Designing a minibinder against a bacterial nucleotidyl transferase domain

An aspartate on a strand of the target places a negative charge right beside a patch of valines and leucines. That mixed surface, together with a neighbouring acidic helix, is our site on a bacterial polymerase nucleotidyl transferase domain-containing protein. Every structure and outcome here is a computed prediction, with no experiment behind it.

Target sequence: MMLTEKQKIDLAVILTKRLKISEEEIAEFCQRWNIVELALFGSVLRDDFNSDSDVDILVVYDTSSQLTLSKLLDMQEELEVKFGRAVDVVEKAMIKNPYRLANILKTHQVIYAKQ

Starting binder, 68 residues: NNDTPEQRRGKVVARKRLRYLVKHRLGQYESRVERIWFLVSAVFELSRRYRLKPRAVRRILLEVLAEQ

The aspartate is target D88, and at the start it meets K23 and H24 on the binder's first helix. The binder's second helix lies against the target helix that carries L69, S70, L73, D74 and E77. Each design is made from the best one so far, the current lead, and compared with it.

1. What happens when R25F puts an aromatic ring in place of an arginine on the binder's first helix? Result: predicted affinity is about unchanged, and the starting design remains the current lead. Binder R25 rests against target L72 and forms a salt bridge with E91. Phenylalanine keeps the L72 contact but gives up the bridge, and binder H24 stops packing against target D88. The ring's hydrophobic surface may offset these losses.

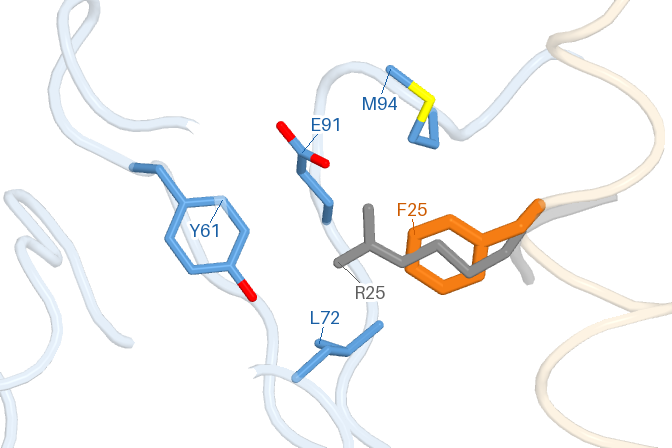
R25F near target Y61, L72, E91 and M94, with the old side chain gray, the new one orange and target residues blue. Dashes in these pictures mark polar contacts in a single prediction; some don't hold up in repeat predictions, and the text doesn't count them.

2. What about leucine there, R25L, together with L46F on the second helix? Result: this design is predicted to bind worse. It has no reliable placement on the target, so we can reason only from the old contacts. Leucine cannot pair with target E91, and phenylalanine adds bulk where binder L46 only grazes target L73. Either mutation could be responsible.

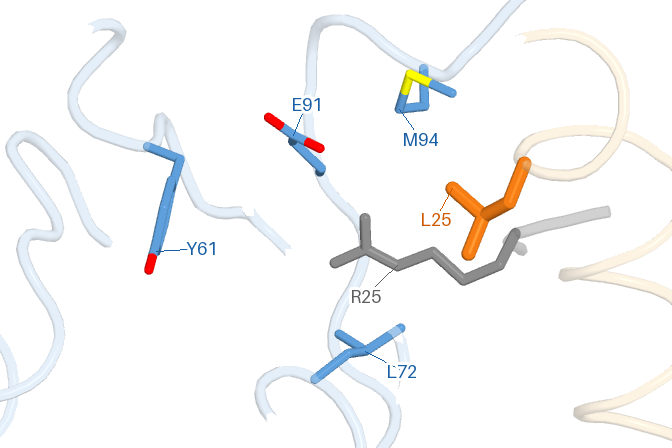
R25L with target Y61, L72, E91 and M94.

3. Suppose we change the second helix alone, with A42Y and R49M? Result: predicted affinity falls sharply. Binder R49 hydrogen-bonds to the backbone and side chain of target S70, lies along L73, and pairs with D74 and E77. Methionine could replace only the greasy part of that work, while tyrosine may crowd target L69, which A42 just brushes. The complex is too uncertain to show either effect.

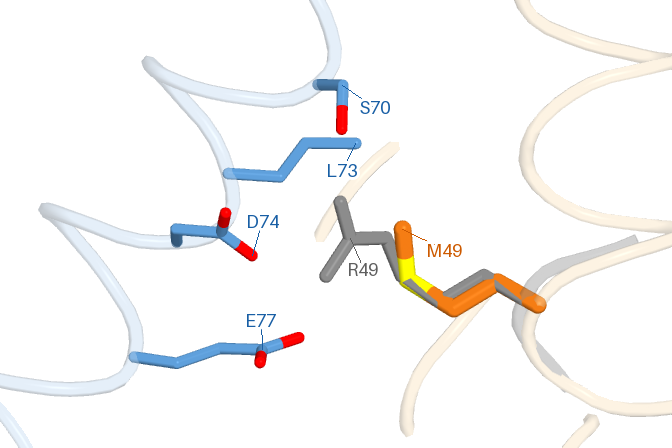
R49M laid onto the earlier pose, with target S70, L73, D74 and E77.

4. How does the second helix take a longer, acidic side chain, S41E? Result: the design is predicted to bind about as well as the current lead, and the mutation is not kept. Serine hardly reaches target L69, whereas glutamate lies against it. Notice that an added contact need not be an added benefit.

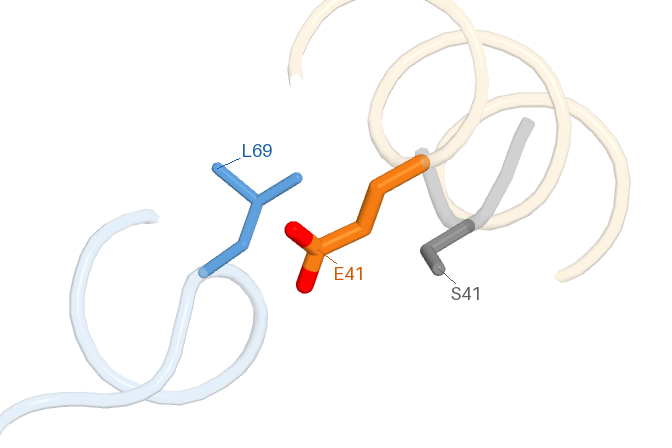
S41E beside target L69.

5. What do R17A and L21M do on the first helix? Result: they make a far poorer predicted binder, with no dependable docking. Binder R17 lies across target L73 and E77 and forms salt bridges with E77 and E80, all probably beyond alanine's reach. Binder L21 meets target L69, and flexible methionine may fit there less snugly. We cannot divide the loss between them.

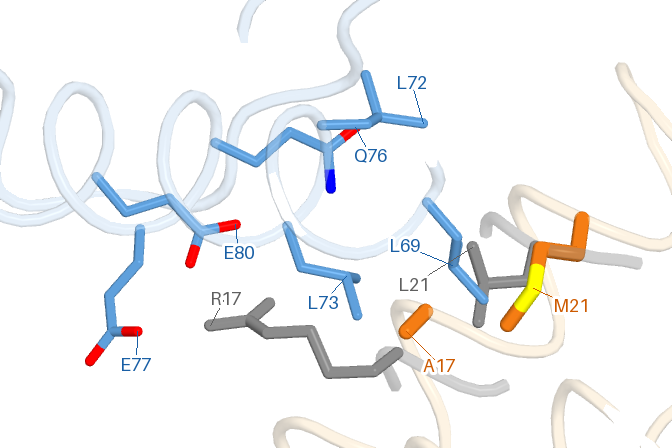
R17A and L21M among target L69, L72, L73, Q76, E77 and E80.

6. And if R17 stays while we make L21S and S41Q? Result: predicted affinity decreases greatly, and the binder's position is unresolved. A small polar serine is a poor match for target L69, which binder L21 covers. Since position 41 tolerates the similarly sized glutamate, L21S is the likelier cause, though it is not tested alone.

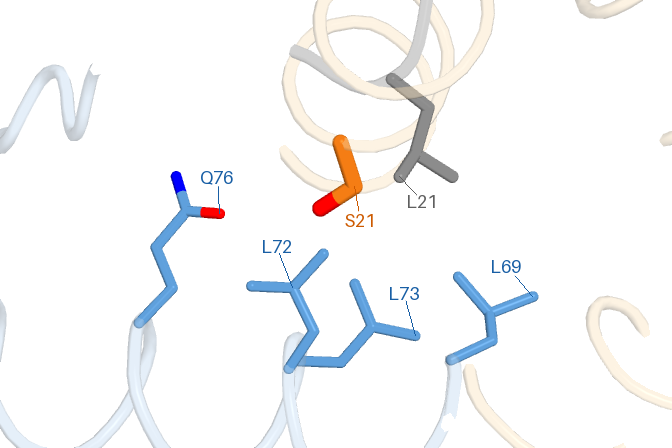
L21S laid onto the earlier pose, with target L69, L72, L73 and Q76.

7. What follows from reversing a charge with R25E? Result: the design is predicted to bind worse. No trustworthy complex emerges, but the mutation puts an acid where arginine pairs with target E91. Repulsion would explain why glutamate costs something that neutral phenylalanine does not.

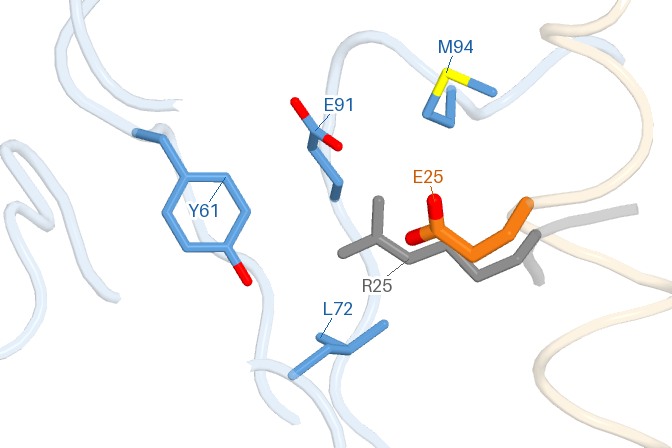
R25E with target Y61, L72, E91 and M94.

8. What if two rings on the first helix become asparagines, Y20N and H24N? Result: predicted affinity rises, and this design becomes the current lead. Binder Y20 lies against target L72, Q76 and V89 and hydrogen-bonds to the V89 backbone; N20 instead touches and hydrogen-bonds to D88. Binder N24 keeps histidine's bond to D88 and contact with V90, and adds a bond to target R100. Elsewhere, binder K16 switches from target E80 to D54, K23 meets target R100, and L46 meets target L73, while the bridges from R17 to target E77 and R25 to target E91 disappear. Small amides plausibly suit the charged surface around D88, but the gain belongs to the pair.

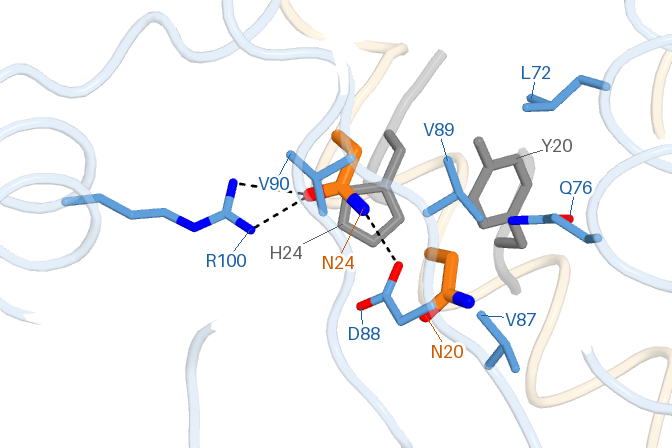
Y20N and H24N with target L72, Q76, D88, V89, V90 and R100.

9. How does exchanging one positive side chain for another, K16R, play out? Result: the design is a better predicted binder and takes over as the current lead. Both side chains touch target A86, but arginine pairs with E80 where lysine pairs with D54. Binder N24 loses its bond to target D88. Arginine's broad charged tip may suit this acidic edge, although the contacts alone do not settle why.

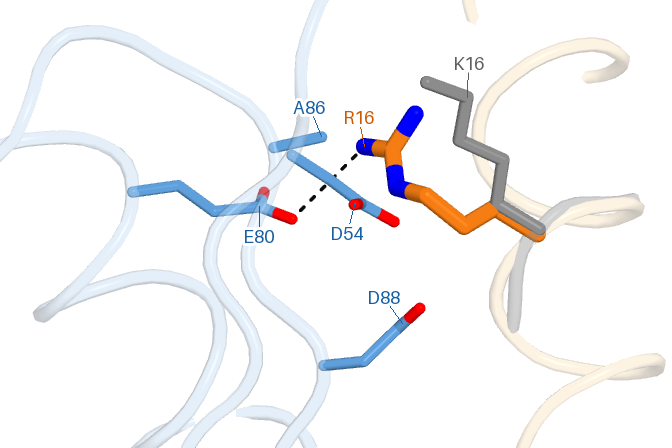
K16R with target D54, E80, A86 and D88.

10. What do you expect from restoring tyrosine with N20Y, alongside I36L? Result: predicted affinity decreases. Tyrosine regains its contacts with target L72, Q76 and V89, and binder R25 regains target E91. In exchange, position 20 leaves target D88 and binder N24 leaves target V90. Position 36 has no lasting target contact with either side chain, so suspicion falls on the tyrosine, though I36L could affect the binder's fold.

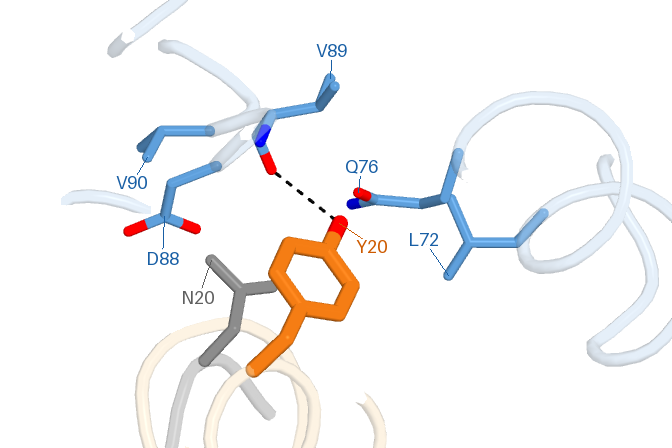
N20Y with target L72, Q76, D88, V89 and V90.

11. What does R49M do on its own? Result: the design is predicted to bind far worse, and it finds no convincing position on the target. This time the loss belongs to a single mutation. Methionine is long and could still meet target L73, so we infer that arginine's hydrogen bonds to S70 and charge pairing with D74 and E77 are what matter.

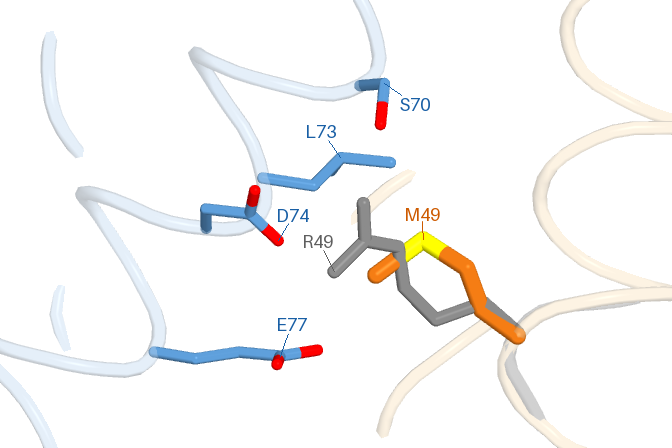
R49M overlaid on the earlier pose, beside target S70, L73, D74 and E77.

12. And the same mutation one residue earlier, R48M? Result: predicted affinity holds roughly steady, and the current lead stays. Neither side chain keeps up a contact with the target. One step along a helix turns a residue about a hundred degrees, so neighbouring arginines can have very different jobs.

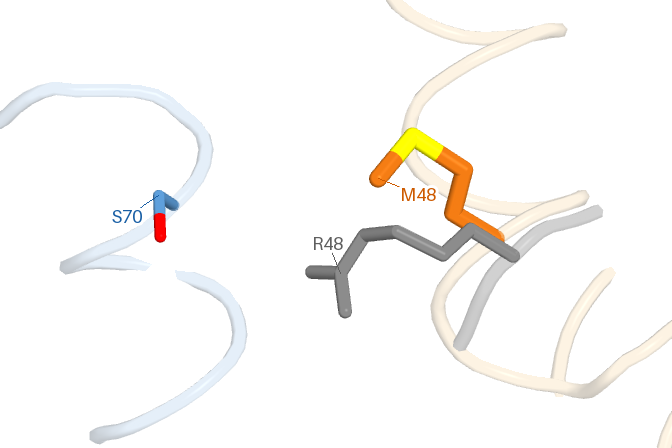
R48M with target S70.

13. What comes of combining N24H with R48P? Result: this is a poorer predicted binder, and it sits differently on the target. Binder N24 contacts target V90 and hydrogen-bonds to R100, whereas histidine touches and bonds to D88. Proline makes no stable target contact, but it may distort the helix right beside binder R49. Either change could drive the shift.

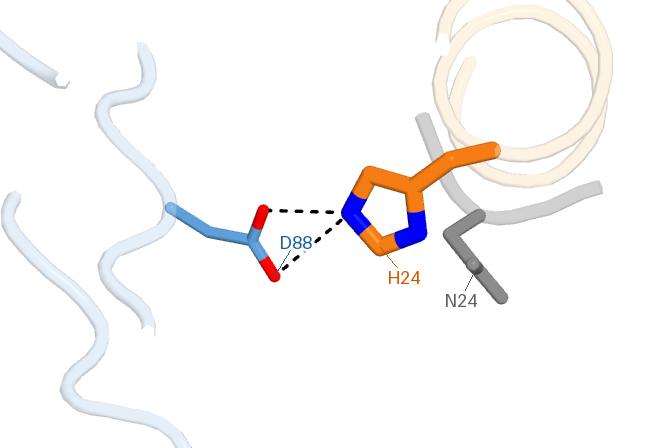
N24H near target D88, with the old binder laid onto the new pose.

14. Where do Q28A, on the first helix, and K53E, in a loop, take us? Result: predicted affinity increases greatly, and both mutations enter the current lead. Binder Q28 touches target M94; alanine touches both M94 and K96. Binder R25 now reaches M94 and recovers its bridge to target E91, and N24 bonds to target D88 again. The smaller residue may let this end of the helix settle closer. Position 53 has no persistent target contact before or after, but its charge reversal could still contribute.

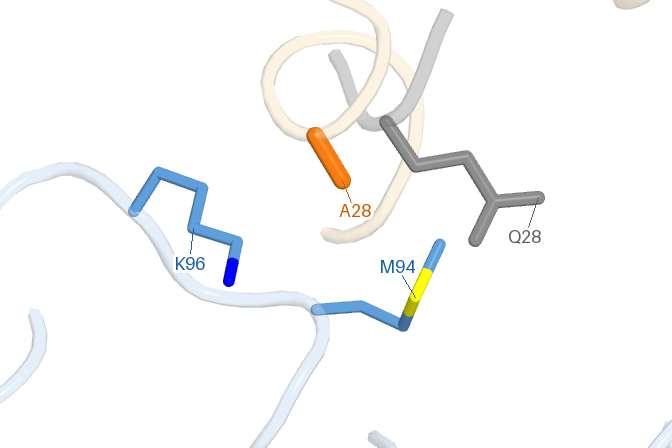
Q28A with target M94 and K96.

15. How does N20Y fare alone in this setting? Result: predicted affinity falls. Tyrosine lies against target L72, Q76, D88 and V89 and bonds to the V89 backbone, but asparagine's hydrogen bond to D88 is gone. Also lost are the bonds from binder N24 to D88 and from R25 to the target L67 backbone, and A28's contact with target K96. The large ring seems to gain its own contacts at its neighbours' expense.

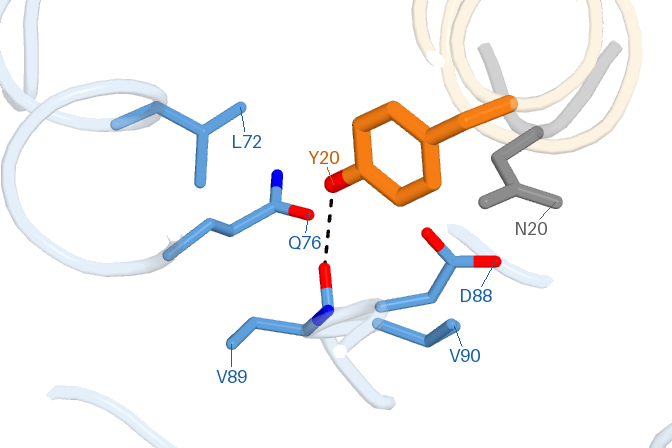
N20Y among target L72, Q76, D88, V89 and V90.

16. What if the loop mutation Y29R accompanies R49N? Result: the design is a much poorer predicted binder, with no credible bound arrangement. Binder Y29 rests on target M94, and arginine there replaces a ring with a charge. At position 49, asparagine is neutral and probably too short to span target S70, D74 and E77. That agrees with R49M, although Y29R may share the blame.

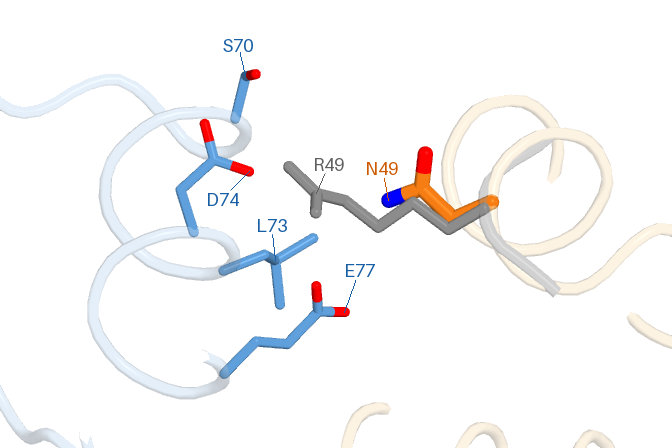
R49N laid onto the earlier pose, with target S70, L73, D74 and E77.

17. What does a compact hydrophobic side chain do in N20I? Result: predicted affinity decreases steeply. Isoleucine still touches target D88 but cannot hydrogen-bond to it as asparagine does. Covering a carboxylate without offering it a polar partner is probably costly. Tyrosine may lose less because it finds other contacts, including the target V89 backbone.

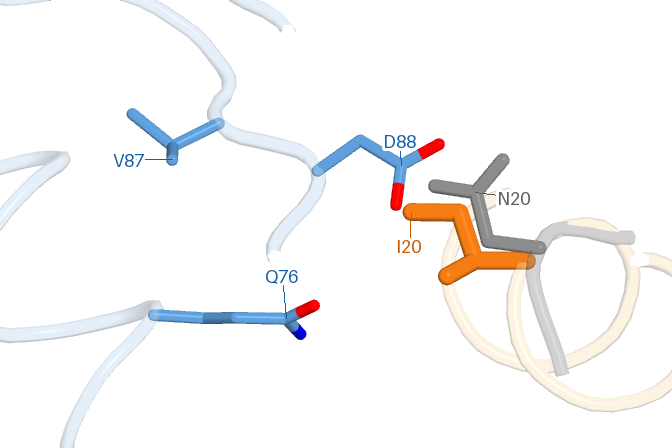
N20I with target Q76, V87 and D88.

18. And isoleucine further along that helix, R25I? Result: the design is predicted to bind far worse, and its placement is uncertain. In the current lead, binder R25 bonds to the target L67 backbone, lies against L72 and M94, and pairs with E91. A short, branched hydrocarbon lacks both that reach and that polarity, which likely explains the loss. The tolerance for phenylalanine comes from the starting design, where R25 does less.

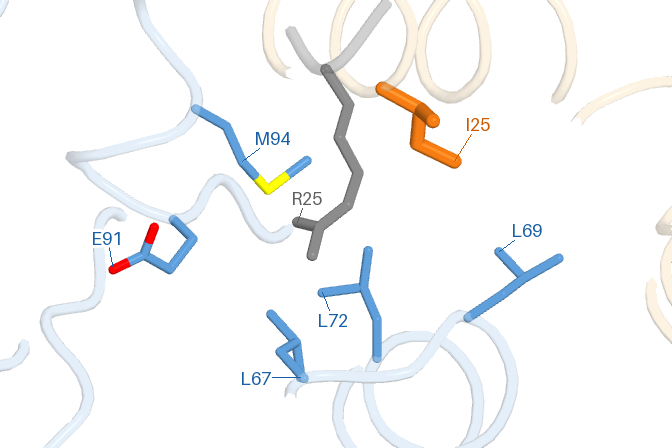
R25I with target L67, L69, L72, E91 and M94.

The best design overall is design 14, which carries K16R, Y20N, H24N, Q28A and K53E. It is predicted to bind far better than the start, and its interface is modelled with confidence.

Final sequence: NNDTPEQRRGKVVARRRLRNLVKNRLGAYESRVERIWFLVSAVFELSRRYRLEPRAVRRILLEVLAEQ

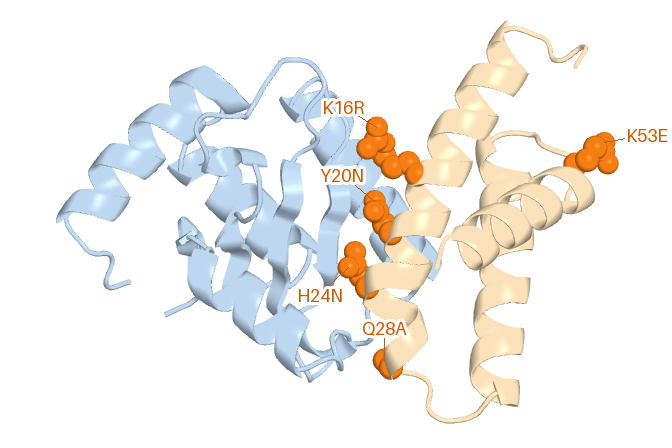
The whole final complex, with the target pale blue, the binder pale orange and the side chains that differ from the start as orange spheres.

So what does this target want from a binder? Against its acidic helix, the predictions favor arginine at binder position 49, reaching target S70, L73, D74 and E77. Around it, binder R17 pairs with target E80, Y50 hydrogen-bonds to target E77, and binder L21, E45 and L46 cover the patch formed by target L69 and L73. Arginine is also preferred to lysine at position 16, beside target A86, though its bridge to E80 is absent from the final model.

Against target D88, the predictions favor small hydrogen-bonding side chains: asparagine at position 20 and, on less direct evidence, at 24. Near target E91 and M94 they favor arginine at 25, with tyrosine retained at 29 and alanine at 28, the last supported only together with K53E.

They disfavor removing the charge at 49, placing isoleucine or tyrosine at 20, and placing an acid or a branched hydrocarbon at 25. Paired mutations also warn against shrinking R17 or L21 and against proline in the second helix. Throughout, the predictions favor a side chain that matches its partner's chemistry and lets its neighbours keep their own contacts.